User: What surface does this nanobody cover on its target, a barrier-to-autointegration factor-like protein from Bilateria?

Target: MSSTSQKHRNFVSEPMGDKPVTALSGIGEVLGERLERQGFDKAYVVLGQFLLLRKDEELFTEWLKDTTHANVHQADSCTQCLRDWCNAFL

Starting nanobody: EVQLVESGGGLVQPGGSLRLSCAASGFDIYQDRGIGWVRRAPGKGEELVARIIVILGITSYADSVKGRFTISADISKNTAYLQMNSLRVEDTAVYYCAKGSRRYSSDYYNYDYWGQGTLVTVSS

Structure prediction before any mutation:
């Protein structure tokens, strides 16, 4: 079992509803603001990008790093968060 | 089966230009995790000179070729290209097209499939 944050566990334990992008693991205020400026203001919009890339974790991670200047840890955390949410609810 | 076939190498004088092609089959370059051009000169290691992730529109270049080389793709032909301008003697190498990594971490890639290479010689 890999180690996960409380933020990760909170997000994947329930439907995401209208949660802000900052509810995603790895996405704090700085990265969240960068996503919002690009039109990704809700977690479900970011999920849309993940699904458009056919849940390819490597492509999504690369997109997030490019779009937000996230480091590899931040991008991996968000990717794992979306993957686990999808496994639970889709 | 995955295949990468390079072409376009040859002999060119310093300051000249060449366009390399990498015809891909067995996979869709649009949705691939990245196509790269790697060069190897005698007595030197491998150098990733350019990379493209087509679906994301992301390109990257080695410092040694920035401003002189351009990577691109034609999705309809499933082909990637390397336009090499202002060529220098030190660009002399065998150029390989390589298919994306199975894992990505901190700008490091493992390439799974390689073409046979095309020789570029820059000489007076």
């Amino acid at each position: 079992m890999s180690s996960t944050s409380q933020k990760h566990r909170n997000f994947v334990s329930e439907p995401m509803g209208d949660k802000p992008v900052t509810a995603l693991s790895g996405i704090g205020e700085v990265l969240g603001e960068r996503l919002e400026r690009q039109g990704f203001d809700k977690a479900y919009v970011v999920l849309g990008q993940f699904l458009l890339l056919r849940k390819d974790e490597e492509l999504f991670t690369e997109w997030l790093k490019d779009t937000t200047h996230a480091n590899v840890h931040q991008a991996d955390s968000c990717t794992q968060c979306l993957r686990d949410w999808c496994n639970a609810f889709l | 089966e995955v295949q990468l076939v390079e072409s376009g190498g040859g002999l060119v004088q310093p300051g000249g230009s060449l366009r390399l092609s990498c015809a891909a089959s067995g996979f869709d370059i649009y949705q691939d995790r990245g196509i790269g051009w790697v060069r190897r000169a005698p007595g030197k290691g491998e150098e990733l000179v350019a990379r493209i992730i087509v679906i994301l529109g992301i390109t990257s270049y080695a410092d040694s070729v920035k401003g002189r080389f351009t990577i691109s793709a034609d999705i309809s032909k499933n082909t990637a290209y390397l336009q090499m301008n202002s060529l220098r003697v030190e660009d002399t190498a065998v150029y390989y097209c390589a298919k994306g990594s199975r894992r990505y971490s901190s700008d490091y890639y493992n390439y799974d499939y390689w073409g046979q290479g095309t020789l570029v010689t820059v000489s007076s």

Advisor: It covers a mostly helical surface where acidic side chains lie beside a hydrophobic patch. All structures and binding effects here are computational judgments of a modelled interface, not measurements. Each candidate is built on and compared with the best design so far, called the reference. Mutations are always in the nanobody, and numbering is sequential along each chain.

User: What does R33F in CDR1 do?

Advisor: Computed binding goes down. Binder Arg33 forms a salt bridge with target Asp56 and rests against target Glu58 and Leu59. Phenylalanine cannot pair with an acid, which may explain the drop, but the candidate has no reliable pose to inspect.

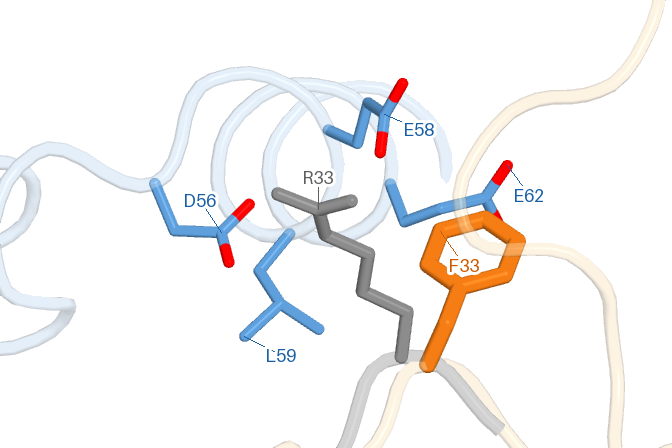
R33F is shown with target Asp56, Glu58, Leu59 and Glu62, with the old side chain gray, the new one orange and target residues blue. Only one of the repeated predictions is pictured each time, with dashes for its possible hydrogen bonds; the text counts only contacts that most of the models share.

User: What about Q31E, R33Y and Y104S together?

Advisor: Again computed binding goes down. In the reference, binder Gln31 hydrogen-bonds to target Arg54, binder Arg33 has its salt bridge, and Tyr104 in CDR3 has no consistent partner. The candidate cannot be placed confidently, so its contacts are unknown.

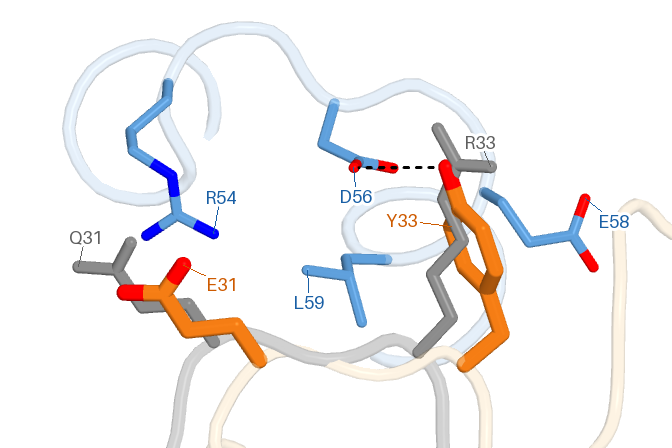
R33Y and Q31E appear with target Arg54, Asp56, Glu58 and Leu59.

User: And Q31W alone?

Advisor: Computed binding goes up sharply, making this the reference. Glutamine's hydrogen bond gives way to tryptophan packing against both target Leu53 and Arg54. The broad indole ring probably suits this spot because it can cover the leucine while lying along the arginine.

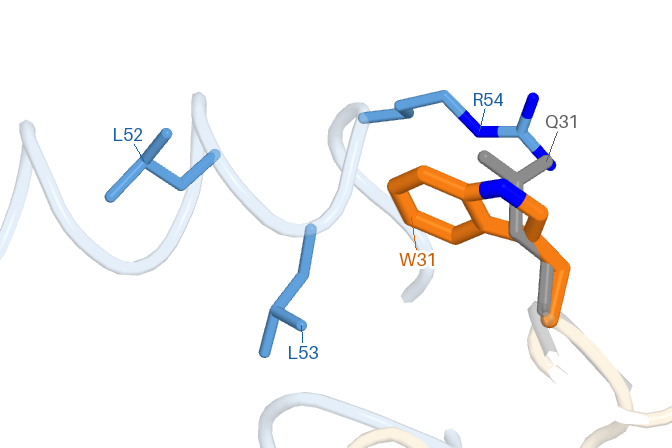
Q31W is drawn with target Leu52, Leu53 and Arg54.

User: How do R33N, I53F and R102G fare?

Advisor: They send computed binding down. Binder Asn33 holds target Asp56 by a hydrogen bond and packing instead of a salt bridge. In CDR2, Phe53 adds target Leu59 to its position's contact with target Glu62, while CDR3 position 102 only grazes the target before and after. The lost charge pair is a plausible cause, though it is not isolated.

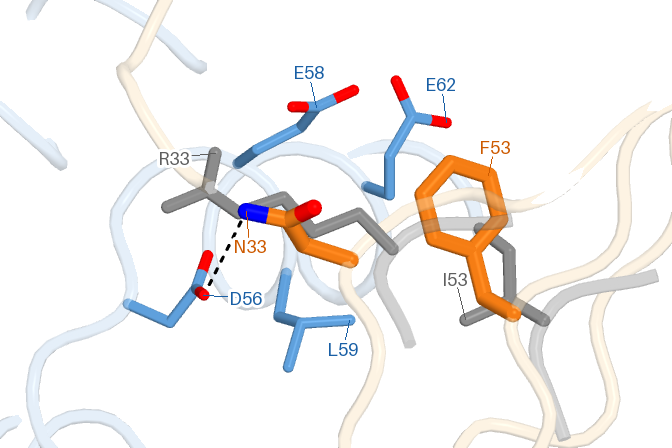
R33N and I53F appear with target Asp56, Glu58, Leu59 and Glu62.

User: What happens with S101Y, Y104K and S106T in CDR3?

Advisor: Computed binding goes up, and all three enter the reference. Their own contacts explain little: Tyr101 grazes target Glu58 as serine does, Thr106 now brushes target Val72, and Lys104 comes near the like charge of target Arg83. Elsewhere, binder Arg102 gains a salt bridge to target Glu62, despite approaching target Lys65, and binder Ser105 gains a backbone hydrogen bond with target Asp76. The benefit may come from the loop settling differently.

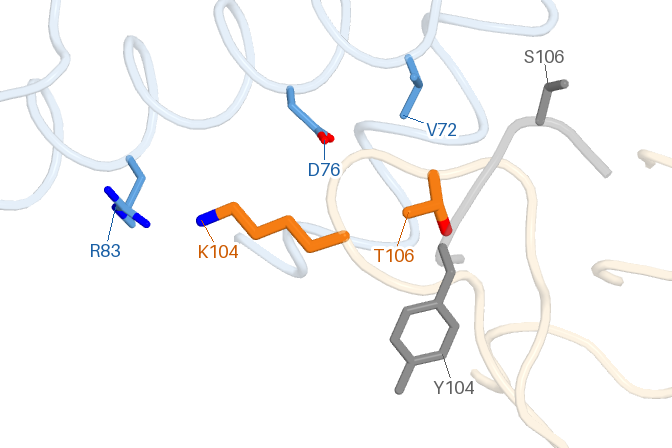
Y104K and S106T appear with target Val72, Asp76 and Arg83, with the old binder overlaid on the new pose.

User: What does Y109R do in that loop?

Advisor: It brings computed binding down. Binder Tyr109 only skims target Glu62 in this reference, and arginine finds no lasting partner. Binder Arg102 also loses its bridge to that glutamate, which may outweigh the relief of two like-charge encounters.

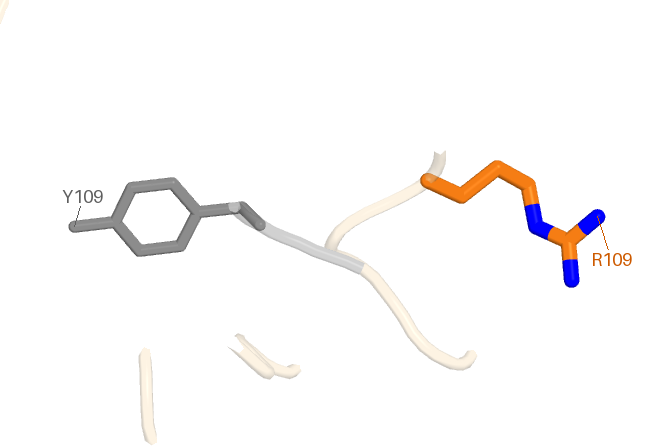
Y109R is shown with the old binder overlaid on the new pose and no target residue near enough to draw.

User: How about Y101S with S105Y?

Advisor: Computed binding goes up, and this candidate becomes the reference. Binder Tyr105 keeps the backbone hydrogen bond with target Asp76 and trades serine's second bond there for packing against target His73 and Asp76 and a hydrogen bond to target Gln80. Binder Tyr109 regains a hydrogen bond to target Glu62, while position 101 stays marginal. A ring with a polar tip seems well suited to position 105, although the two mutations are not separated.

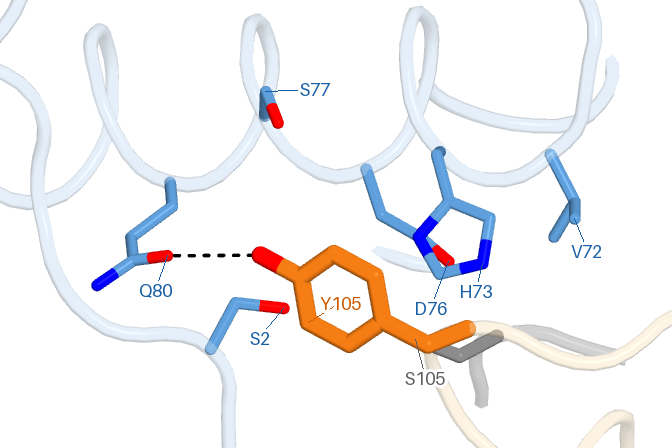
S105Y is drawn with target residues including His73, Asp76 and Gln80.

User: And D107E, also in CDR3?

Advisor: Computed binding stays about level, so the reference keeps Asp107. Either acid pairs with target Lys65. The longer glutamate also reaches target Val72, with no evident benefit.

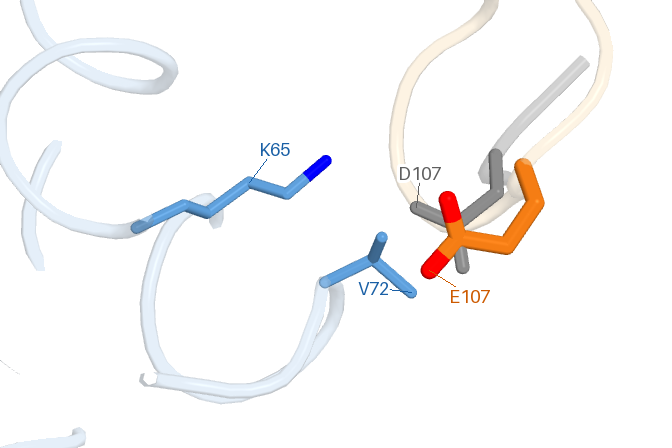
D107E appears with target Lys65 and Val72.

User: What comes of R33K, I58K and Y105S?

Advisor: Together they take computed binding down. Binder Lys33 preserves arginine's contacts, and Lys58 in CDR2 swaps packing against target Asp66 for a salt bridge with target Glu62. Binder Ser105 loses the ring's packing and the bond to target Gln80. Contacts made by binder Leu56, Arg102 and Lys104 also disappear, so the cost may be spread out.

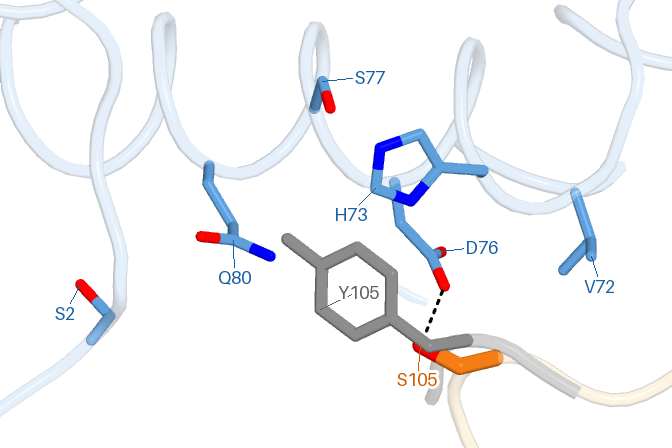
Y105S is shown with target residues including His73, Asp76 and Gln80.

User: What does W31D do?

Advisor: Computed binding goes down steeply. Aspartate forms a salt bridge with target Arg54 but gives up tryptophan's packing against that residue and target Leu53. This single mutation suggests that covering the surface matters more here than matching its charge.

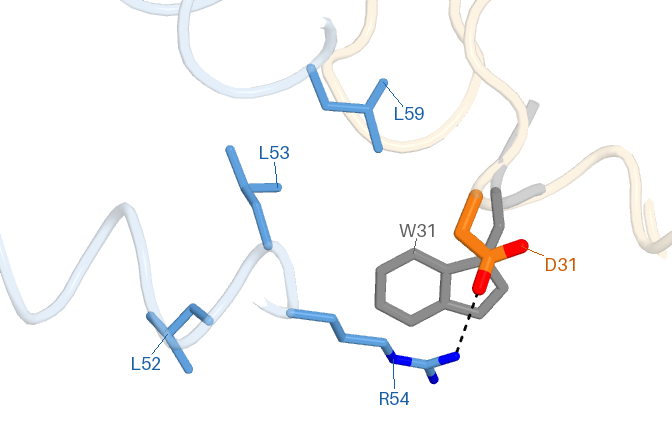
W31D appears with target Leu52, Leu53, Arg54 and Leu59.

User: What about W31F, R51H and R102K?

Advisor: With these, computed binding goes down. Binder Phe31 touches target Arg54 but misses target Leu53, and His51 in CDR2 loses arginine's salt bridge to target Glu62. Binder Lys102 stays near target Lys65 without arginine's links to target Glu58, Glu62 and Asp76, and neighbouring CDR3 contacts shift. Arginine's broad charged tip may serve several partners better than lysine's amine, but no mutation can be blamed alone.

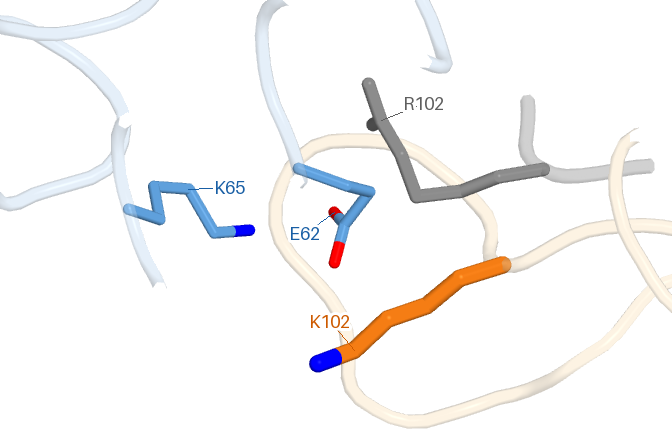
R102K is drawn with target Glu62 and Lys65, with the old binder overlaid on the new pose.

User: And W31K, D32M and Y105L?

Advisor: Computed binding goes far down. The candidate removes the binder's aromatic rings at 31 and 105, along with Asp32, which only brushes target Leu59. Lost packing is a reasonable guess, but there is no trustworthy pose to show what the replacements do.

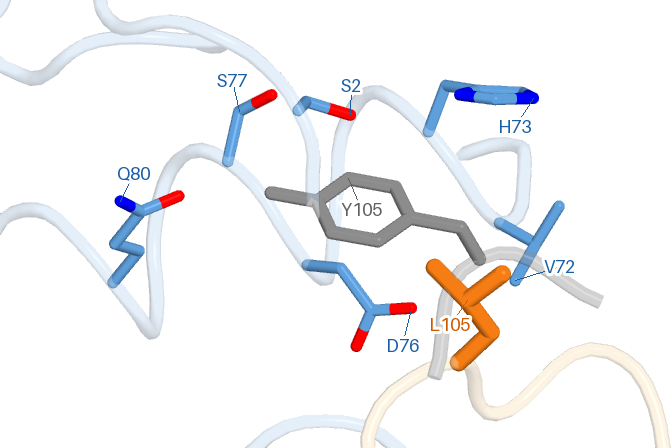
Y105L appears with target residues including His73, Asp76 and Gln80, with the candidate overlaid on the reference pose.

User: How does Y105P with T106I compare?

Advisor: This pair moves computed binding down. Binder Ile106 packs against target Val72 and Asp76, more than threonine manages, but binder Pro105 keeps none of tyrosine's contacts. Salt bridges from binder Arg102 to target Asp76 and from binder Lys104 to target Glu57 also vanish. Proline restricts the backbone and lacks an amide hydrogen, so it may reshape the loop.

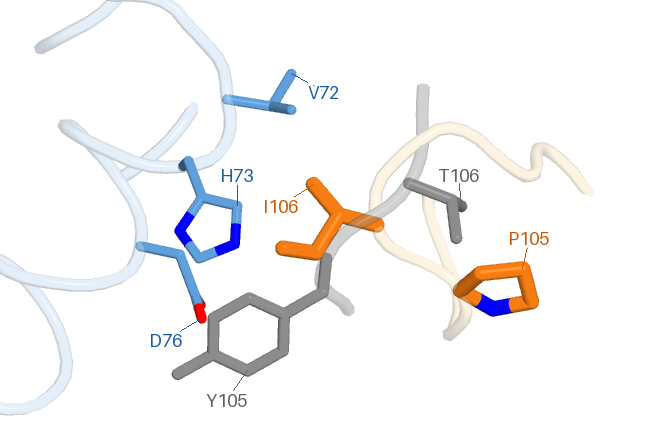
Y105P and T106I appear with target Val72, His73 and Asp76, with the old binder overlaid on the new pose.

User: What follows from W31L, Y105G and N110Y?

Advisor: Computed binding goes down. Binder Leu31 retains only target Arg54, binder Gly105 retains only the backbone bond with target Asp76, and CDR3 position 110 has no stable contact either way. New packing by binder Arg102 on target Thr61 and binder Tyr109 on target Glu62 apparently cannot make up for the missing rings.

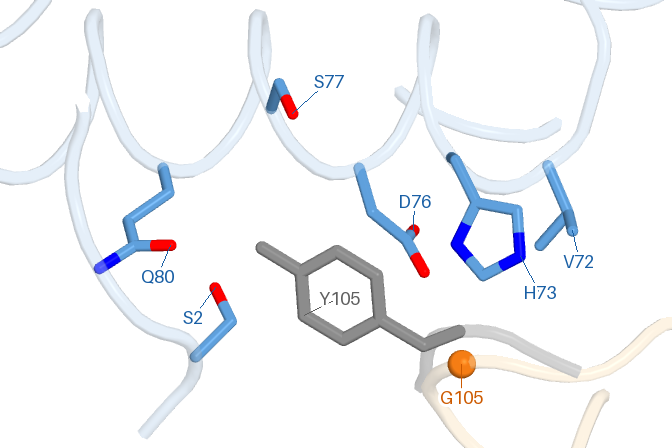
Y105G is drawn with target residues including His73, Asp76 and Gln80.

User: What about W31N, R102Q and Y105T?

Advisor: Computed binding goes down by a wide margin. Binder Asn31 keeps target Arg54 but loses target Leu53. The neutral Gln102 forfeits arginine's salt bridges and merely skims target Glu58, while Thr105 trades tyrosine's contacts for a faint touch on target Val72. All three losses could contribute.

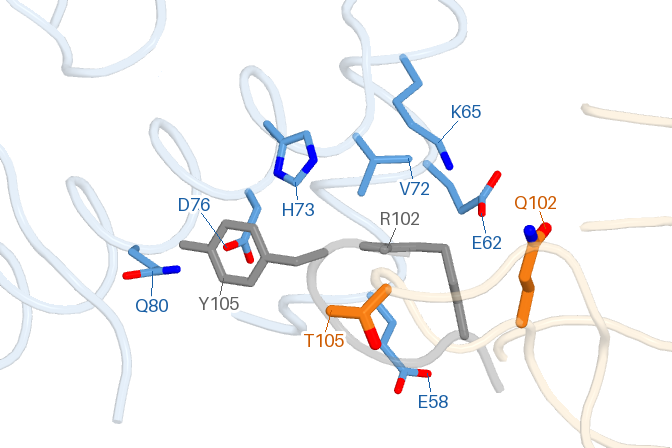
R102Q and Y105T appear with target residues including Glu58, Glu62, Val72 and Asp76.

User: And W31Y, I53N and L56I?

Advisor: Computed binding goes down heavily. Binder Tyr31 reaches target Arg54 but not target Leu53. In CDR2, Asn53 touches target Leu59 instead of target Glu62, and Ile56 keeps target Leu53, Glu62 and Trp63 but loses target Leu59, as does binder Arg33. Together, the mutations probably leave the hydrophobic patch less well covered.

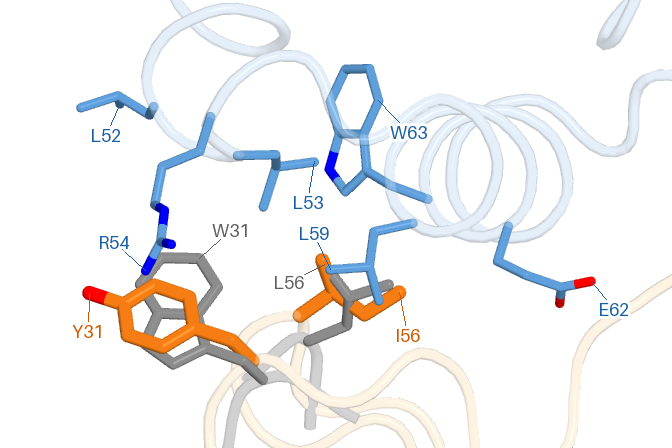
L56I and W31Y are shown with target residues including Leu53, Arg54, Leu59 and Trp63.

User: Which design ranks highest overall?

Advisor: The current reference does, with computed binding far above the start. It carries Q31W, Y104K, S105Y and S106T, with position 101 back at serine.

Its sequence: EVQLVESGGGLVQPGGSLRLSCAASGFDIYWDRGIGWVRRAPGKGEELVARIIVILGITSYADSVKGRFTISADISKNTAYLQMNSLRVEDTAVYYCAKGSRRKYTDYYNYDYWGQGTLVTVSS

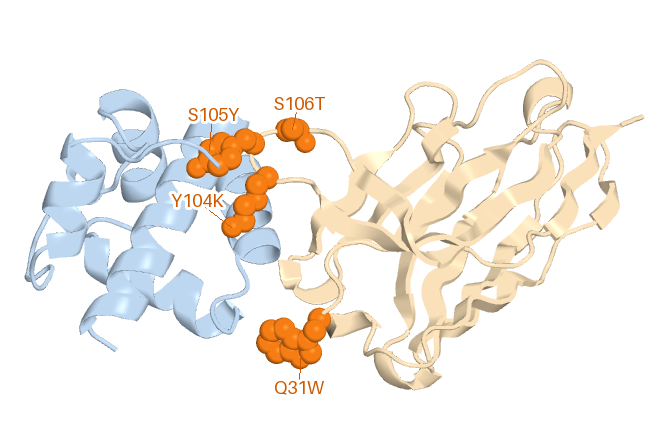
The whole complex is shown with the target pale blue, the binder pale orange and side chains that differ from the start as orange spheres.

User: So what does this target want from a binder?

Advisor: The predictions most clearly favor tryptophan at binder position 31, spanning target Leu53 and Arg54. Nearby, they favor hydrophobic CDR2 side chains, with binder Ile55 and Leu56 covering target Leu53 and Leu59, although position 55 is never varied.

For the acidic surface, they favor well-placed arginines: binder Arg33 at target Asp56, binder Arg51 at target Glu62, and binder Arg102 between target Glu62 and Asp76. They also favor tyrosine at binder position 105, against target His73, Asp76 and Gln80, and accept either acid at 107 opposite target Lys65. Support for CDR2 and positions 102 and 105 comes from combined mutations, so it is less certain.

The predictions argue against shrinking the rings at 31 and 105, removing the paired arginines, or adding a charge with no partner at 109. Even a new salt bridge can accompany lower computed binding when it replaces broad packing.